# Side-chain substitutions in a minibinder against a bacterial response regulator

The target is a response regulator from an Acidobacteriota bacterium, or possibly one domain of it, and the starting design is an 85-residue minibinder. All structures and binding effects described here are computed and await experimental confirmation.

Target sequence: MGLRPSGCLLGRRRGSSVMERPTVLLVEDNRLLRWCVSCALNSGGCSVLAPETVEEALRLMPGQKFNVLVTDCRLTDGHDGFEILARIREQYPQISSILISAESDPQLTMRAQQAGFNVIIEKPCPVAEIVGAVHALAGVTP

Starting design: QIRLKNVYLFPNDDDDGKKEKFIFEFEDEGDDDSSSSSSKIKTATVYIPKDNKDFEKVVVKSLRKVLSPKQLKKFIKKLRKVLKQ

The two are predicted to dock like this:
Amino acid sequence: MGLRPSGCLLGRRRGSSVMERPTVLLVEDNRLLRWCVSCALNSGGCSVLAPETVEEALRLMPGQKFNVLVTDCRLTDGHDGFEILARIREQYPQISSILISAESDPQLTMRAQQAGFNVIIEKPCPVAEIVGAVHALAGVTP
Amino acid sequence: QIRLKNVYLFPNDDDDGKKEKFIFEFEDEGDDDSSSSSSKIKTATVYIPKDNKDFEKVVVKSLRKVLSPKQLKKFIKKLRKVLKQ
Repeated sequence: MGLRPSGCLLGRRRGSSVMERPTVLLVEDNRLLRWCVSCALNSGGCSVLAPETVEEALRLMPGQKFNVLVTDCRLTDGHDGFEILARIREQYPQISSILISAESDPQLTMRAQQAGFNVIIEKPCPVAEIVGAVHALAGVTP
Repeated sequence: QIRLKNVYLFPNDDDDGKKEKFIFEFEDEGDDDSSSSSSKIKTATVYIPKDNKDFEKVVVKSLRKVLSPKQLKKFIKKLRKVLKQ
């Protein structure tokens, strides 16, 4: 639904502000992207953990509860988003997931859906599109 | 006033693969009855080296073309606050 709260008054729950903050795992080696998405999600009521690498992500998992995974399709350390999702689902089988891809290949899209990604976002894309998908999957109301 | 509306992310296969391209999109909703949808959209392209050295300096250089010095200082202050968290 809408990303900004000012336009969606019916979905606003002022009297139930005790709702826990959804936690997002953002696996992205691009520092500016990590910053932009983290800023927007924190402002929107999410907690964000943003490791740069797969190894760091795996190190963070045992002590945390994650609602949404956002991962780049390719990382500079040679791992990819499919591997990350598979590893994370061993501990969090119900995690909602978003794949960010530089490719507009229908075979990649079908593969991502078969692997269990809930949303595939292709570059070029606005950061707001990523944030909106996270909010929808995490159940965060604007 | 100027507001950051969006940041666009591009594939990173440009310029020998050493820089990543971003487009910052600002909305100028000034105080001159431009509350209509005809508000000006200002954009700045930013190329960030992959090693992210001098990340802030690169952003400042690129945004100076679009933002006044006062607006730029405010934006950088917000950026630094987020990075500390």

The binder's first strand lies along the target's Pro124–Val127 segment, its Val7 and Leu9 forming backbone hydrogen bonds with target Val127 and Cys125. Binder Phe22, Phe24, Ile48 and Phe55 gather around Leu32 on a target helix, while Leu79, Val82 and Leu83, on the binder's second helix, cover target Trp35.

1. The E20Y/I48S variant is compared with the starting design, and its predicted binding is better. Binder Tyr20, on the second strand, rests against target Asn30 without the hydrogen bond that glutamate made. Ser48, on the third strand, still contacts target Leu32. These contacts do not explain the gain, and neither substitution is tested alone. Both are carried forward.

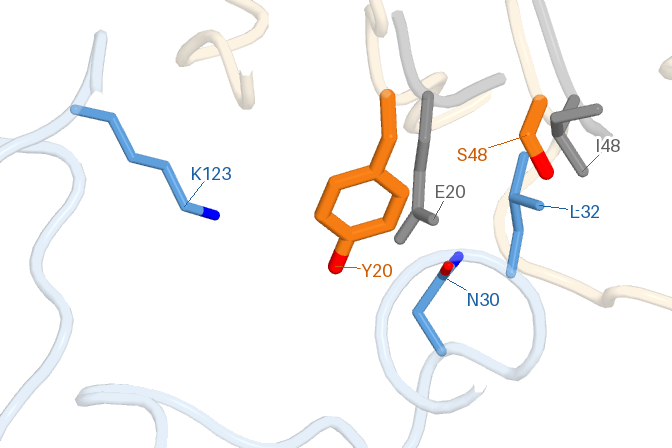
E20Y/I48S beside target Asn30, Leu32 and Lys123, with old side chains in gray, new ones in orange and target residues in blue. In every panel, a dashed line is a polar contact in that particular model; the discussion ignores those that don't recur across predictions.

2. For V7F/K50E, modelled binding worsens greatly, and no reliable complex emerges. Binder Val7 lies against target Cys36 and Val127, where a phenyl ring may not fit. Binder Lys50, in a loop, touches target Thr76, and glutamate reverses its charge. Either substitution could be responsible, and both are discarded.

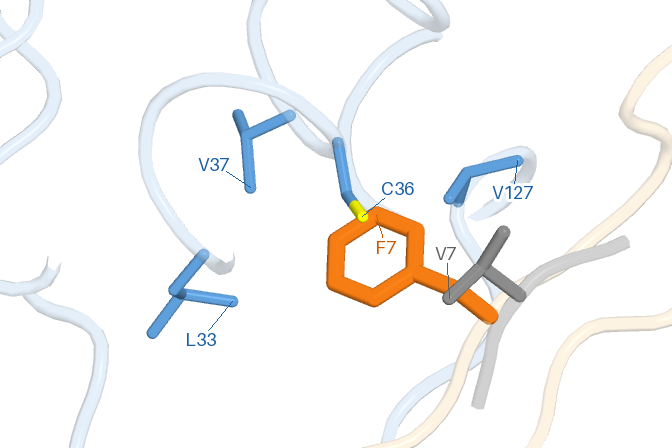
V7F with target Leu33, Cys36, Val37 and Val127.

3. Once V7Y/L9F/F22Y is introduced, the predicted interaction weakens sharply, leaving the binder's placement uncertain. The original side chains form a nonpolar cluster: binder Val7 on target Cys36 and Val127, Leu9 on Leu33, Cys125 and Val127, and Phe22 on Leu32 and Leu33. Enlarging all three and adding hydroxyl groups plausibly disrupts this packing. None is kept.

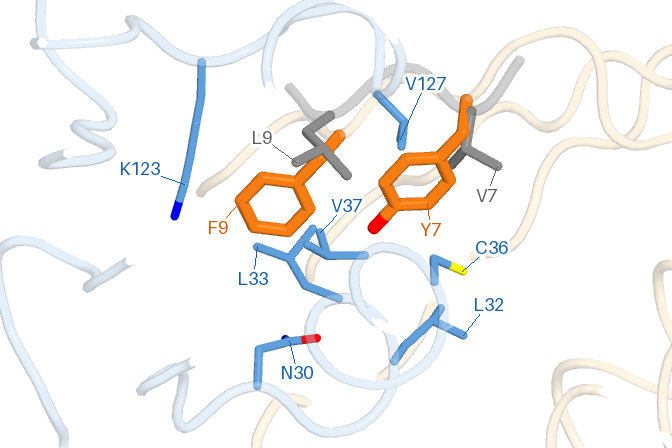
V7Y/L9F with target residues including Leu33, Cys36, Val37 and Val127.

4. Against the best design so far, F10R/K50E is predicted to bind far worse, again without a dependable pose. Arginine replaces the binder ring that lies on target Pro124, and glutamate replaces the lysine beside target Thr76. The recurrence of K50E casts suspicion on the charge reversal, but does not isolate it. The pair is dropped.

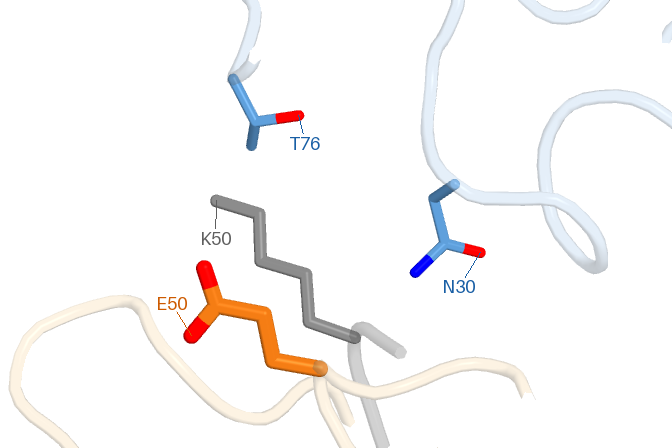
K50E with target Asn30 and Thr76.

5. With N6D, computed binding improves. Binder Asn6, on the first strand, only grazes target Pro126 and Ala128. Aspartate settles against Pro126 and hydrogen-bonds to the backbone of Val127 and Ala128. A carboxylate is a good acceptor for the exposed amide groups at the start of a helix, which probably accounts for the gain. Asp6 is retained.

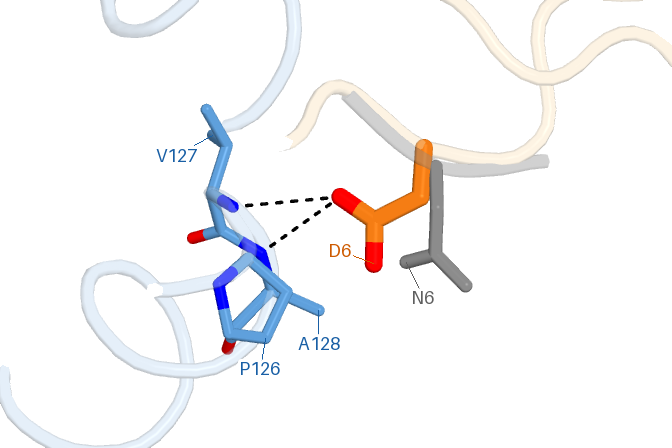
N6D with target Pro126, Val127 and Ala128.

6. When V59N is made, the modelled interaction becomes much weaker, and the binder cannot be placed with confidence. Val59, on the binder's first helix, contributes to the nonpolar surroundings of target Leu32. A polar amide there would likely lack hydrogen-bonding partners, and might also unsettle the binder's own packing. Valine stays.

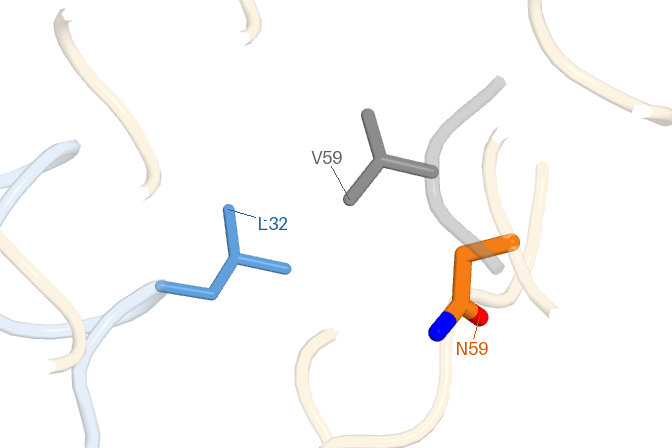
V59N near target Leu32, with the variant laid onto the earlier design's pose.

7. The V46L variant is set against the best design so far, and its predicted binding is worse. Both valine and leucine at this third-strand position make only marginal contact with target Leu32, so the interface offers no explanation. Leucine may suit the strand less well than a β-branched residue. It is not adopted.

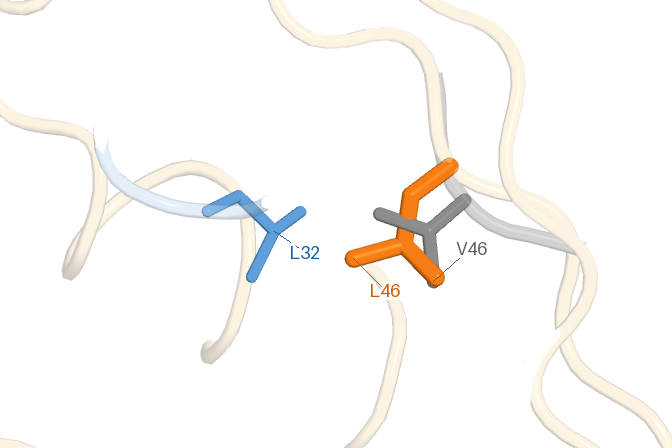
V46L beside target Leu32.

8. For Y20S/L79F/V82L, predicted binding improves. Binder Ser20 restores a hydrogen bond to target Asn30. Phe79 reaches target Cys39 as well as Trp35, while Leu82 contacts Cys39 where valine lay on Trp35. Elsewhere, binder Lys50 gains a salt bridge with target Asp29 and packs against Asn30, and Ser48 gains a backbone-mediated hydrogen bond with Asn30. Binder Phe24 leaves target Leu32, and Asn52 loses its bond to the target's Arg31 backbone. The credit for this rearrangement cannot be divided, and all three substitutions go forward.

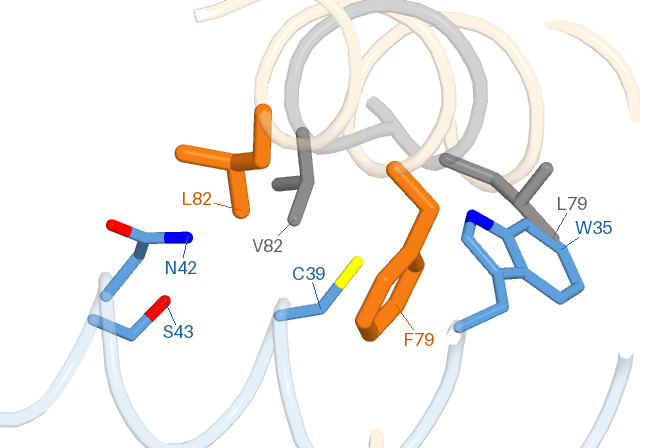
L79F/V82L with target Trp35, Cys39, Asn42 and Ser43, the old binder laid onto the new pose.

9. Once V7I is introduced, the computed interaction persists essentially unaltered. Binder Ile7 keeps valine's packing on target Cys36 and Val127 and its backbone hydrogen bond to Val127. The site apparently accommodates one more carbon without rewarding it. The best design so far keeps valine.

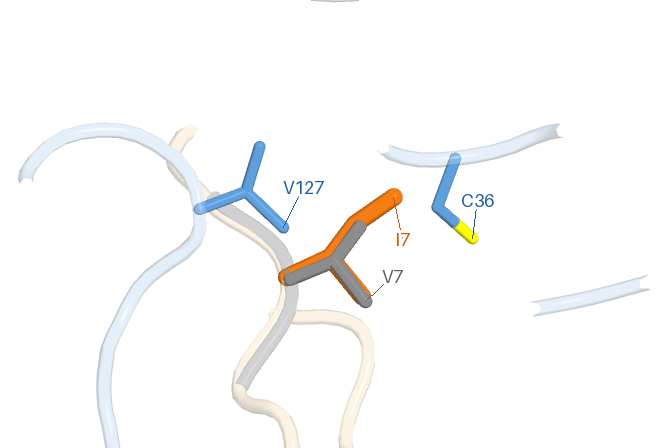
V7I with target Cys36 and Val127.

10. In comparison with the best design so far, F10E/F55Y/L83K is predicted to bind worse. Binder Glu10 merely brushes target Lys123 and Pro124, whereas phenylalanine packed on the proline. Tyr55 preserves contacts with target Arg31, Leu32 and Trp35, and Lys83 keeps Trp35 but loses Cys39. Binder Leu9 gains target Lys123, but Pro11 leaves Ala102 and the Lys50 salt bridge to Asp29 breaks. Losing the ring at position 10 is one plausible cause among several. The variant is set aside.

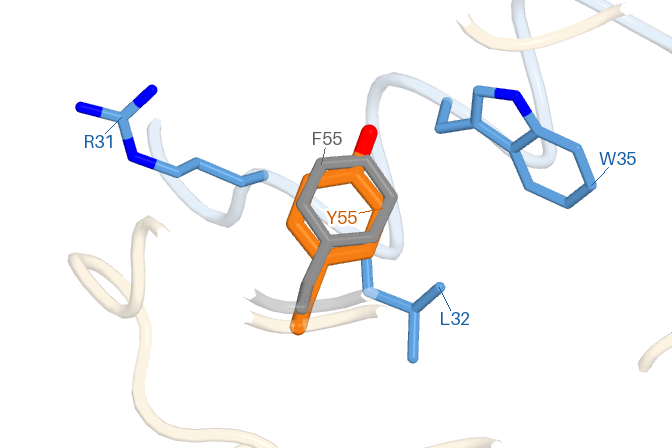
F55Y with target Arg31, Leu32 and Trp35.

11. With F79M, modelled binding improves. Binder Met79 contacts the same target residues as phenylalanine, Trp35 and Cys39, while binder Ser48 loses its hydrogen bond with target Asn30. The contacts alone do not account for the gain, though a flexible thioether may fit the indole and cysteine more comfortably than a rigid ring. Met79 is carried forward.

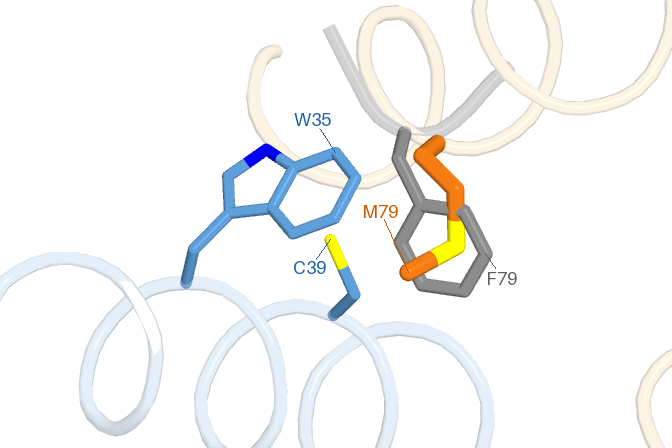
F79M with target Trp35 and Cys39.

12. After K50R, the predicted interaction remains about as strong. Like lysine, binder Arg50 packs on target Asp29 and Asn30, forms the Asp29 salt bridge and hydrogen-bonds backbone to backbone with Arg31. An added contact with target Thr76 brings no evident benefit, suggesting that either positive side chain serves. Lysine remains.

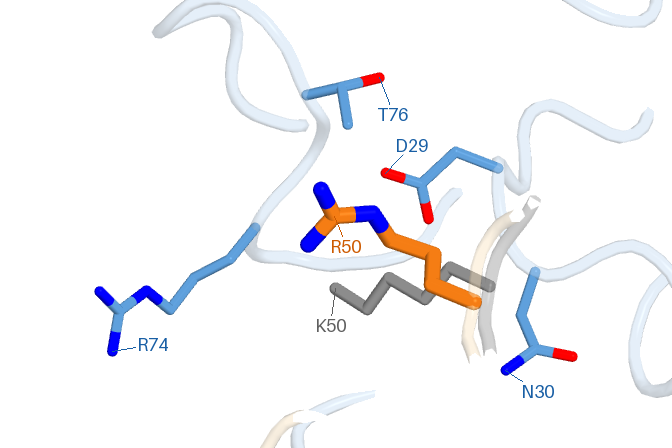
K50R with target Asp29, Asn30, Arg74 and Thr76.

13. The D51L variant is weighed against the best design so far, and its predicted binding is equivalent. Binder Asp51, in a loop, forms a salt bridge with target Arg31. Leucine gives this up, but packs on target Asp29 and has a backbone-mediated hydrogen bond with Arg31. The exchange may balance, or the salt bridge may contribute little. Aspartate is left in place.

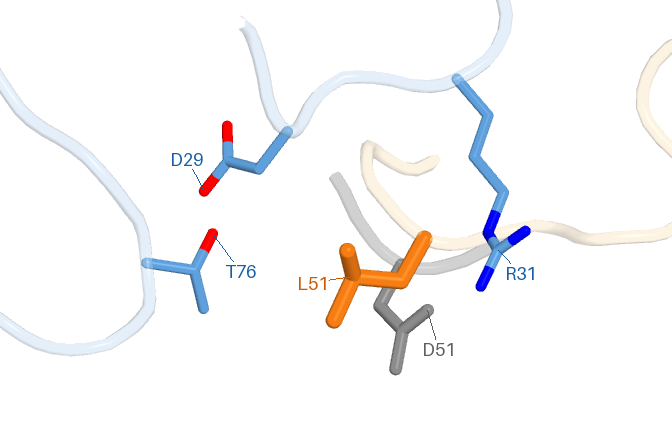
D51L with target Asp29, Arg31 and Thr76.

14. For V7I/V46I, computed binding holds. Binder Ile7 again reproduces valine's contacts with target Cys36 and Val127, and Ile46 remains at the fringe of target Leu32. The tolerance of isoleucine at position 46, unlike leucine, is consistent with a preference for β-branching in this strand. Neither substitution is taken up here.

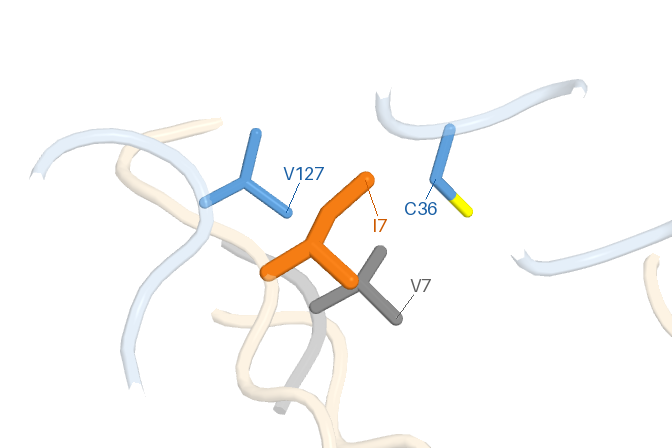
V7I with target Cys36 and Val127.

15. Once K53R is introduced, the modelled interaction is little changed. Binder Lys53, in a loop, scarcely reaches target Arg31, whereas arginine packs against it and brings the positive charges close together. Added contact and repulsion may offset each other. The design continues with lysine.

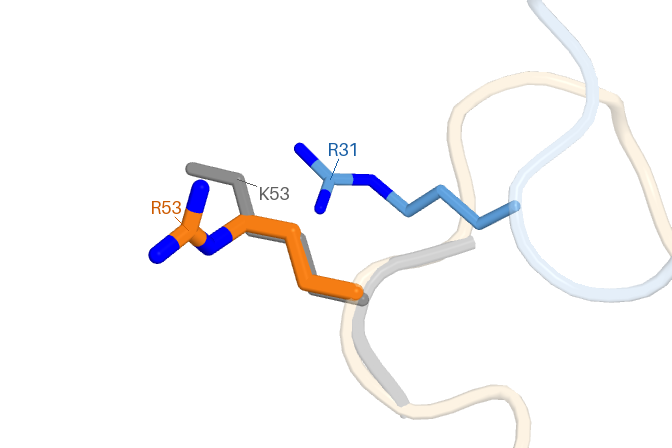
K53R beside target Arg31.

16. The V7E variant is predicted to bind far worse than the best design so far, and yields no trustworthy pose. This substitution isolates binder position 7. A carboxylate between target Cys36 and Val127 would probably shed water without finding a compensating charge, and could disturb the adjoining backbone pairing. It is rejected.

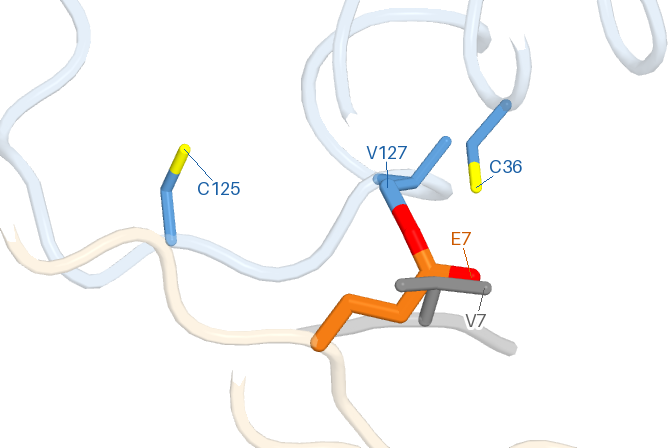
V7E with target Cys36, Cys125 and Val127.

17. With F22I/F75L, predicted binding worsens greatly. Binder Ile22 still touches target Leu32 and Leu33, and Leu75, on the second helix, still touches target Trp35. However, binder Asp6 no longer packs on target Pro126, Leu9 leaves Leu33, and Lys50 loses its backbone bond with Arg31. One or both rings may be needed to support the wider interface. Both phenylalanines stay.

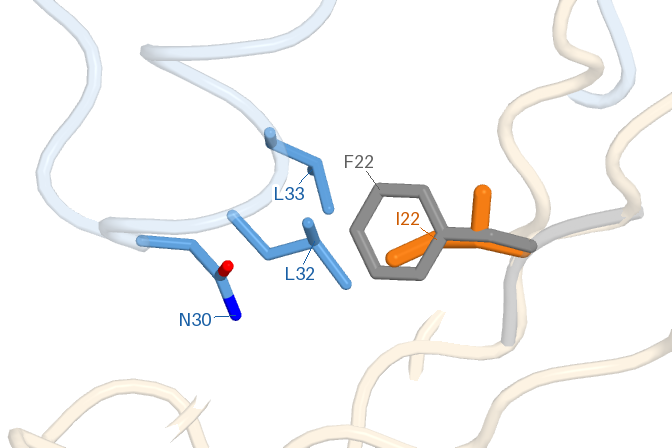
F22I with target Asn30, Leu32 and Leu33.

18. When V7I/L83A is made, the computed interaction strengthens. Binder Ile7 preserves valine's contacts. Leu83 packed on target Trp35, Ser38 and Cys39, whereas alanine only skims Trp35, Cys39 and Asn42. Since V7I made little difference in earlier backgrounds, L83A is the likelier cause, although it is not tested alone. Reduced contact does not itself explain a gain, but a smaller residue may let the helix settle. Both substitutions are kept.

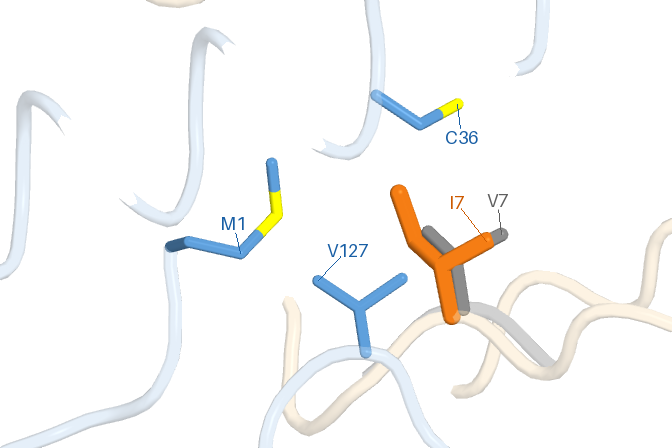
V7I with target Met1, Cys36 and Val127.

This last variant is the best overall. It differs from the start by N6D/V7I/E20S/I48S/L79M/V82L/L83A and is predicted to bind far better, with a confidently modelled interface.

Final design: QIRLKDIYLFPNDDDDGKKSKFIFEFEDEGDDDSSSSSSKIKTATVYSPKDNKDFEKVVVKSLRKVLSPKQLKKFIKKMRKLAKQ

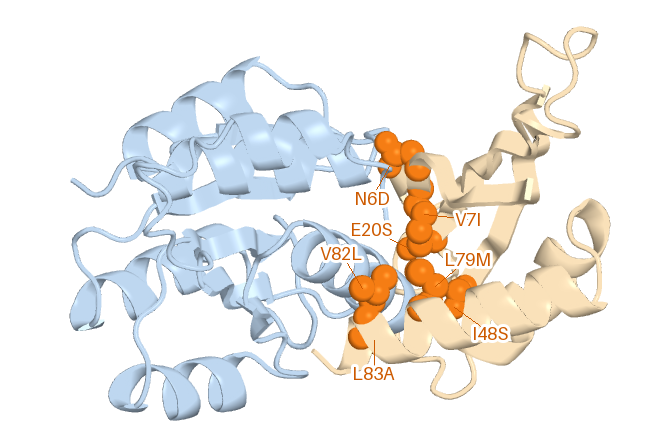
The final complex, with the target in pale blue, the binder in pale orange and side chains that differ from the start as orange spheres.

The predictions favor a binder strand paired with target Cys125 and Val127, with aspartate at binder position 6 to engage the target's Val127 and Ala128 backbone. Position 7 suits valine or isoleucine; glutamate is strongly disfavored, and aromatic residues appear only in much poorer combinations. Binder Leu9 and Phe10 are best preserved, although neither is varied alone.

Along the target helix, the models favor nonpolar cover: binder Phe22, Phe55 and Val59 around Leu32, and Phe75 and Met79 against Trp35, with Leu82 on Cys39 and a small residue at position 83. At the polar edge, lysine or arginine at binder position 50 pairs with target Asp29, and Ser20 bonds to Asn30, while positions 51 and 53 tolerate the replacements tried. The predictions argue against asparagine at binder position 59, leucine at 46 and shrinking Phe22 and Phe75 together, and, more tentatively, against a negative charge at 50 or a charged replacement for Phe10.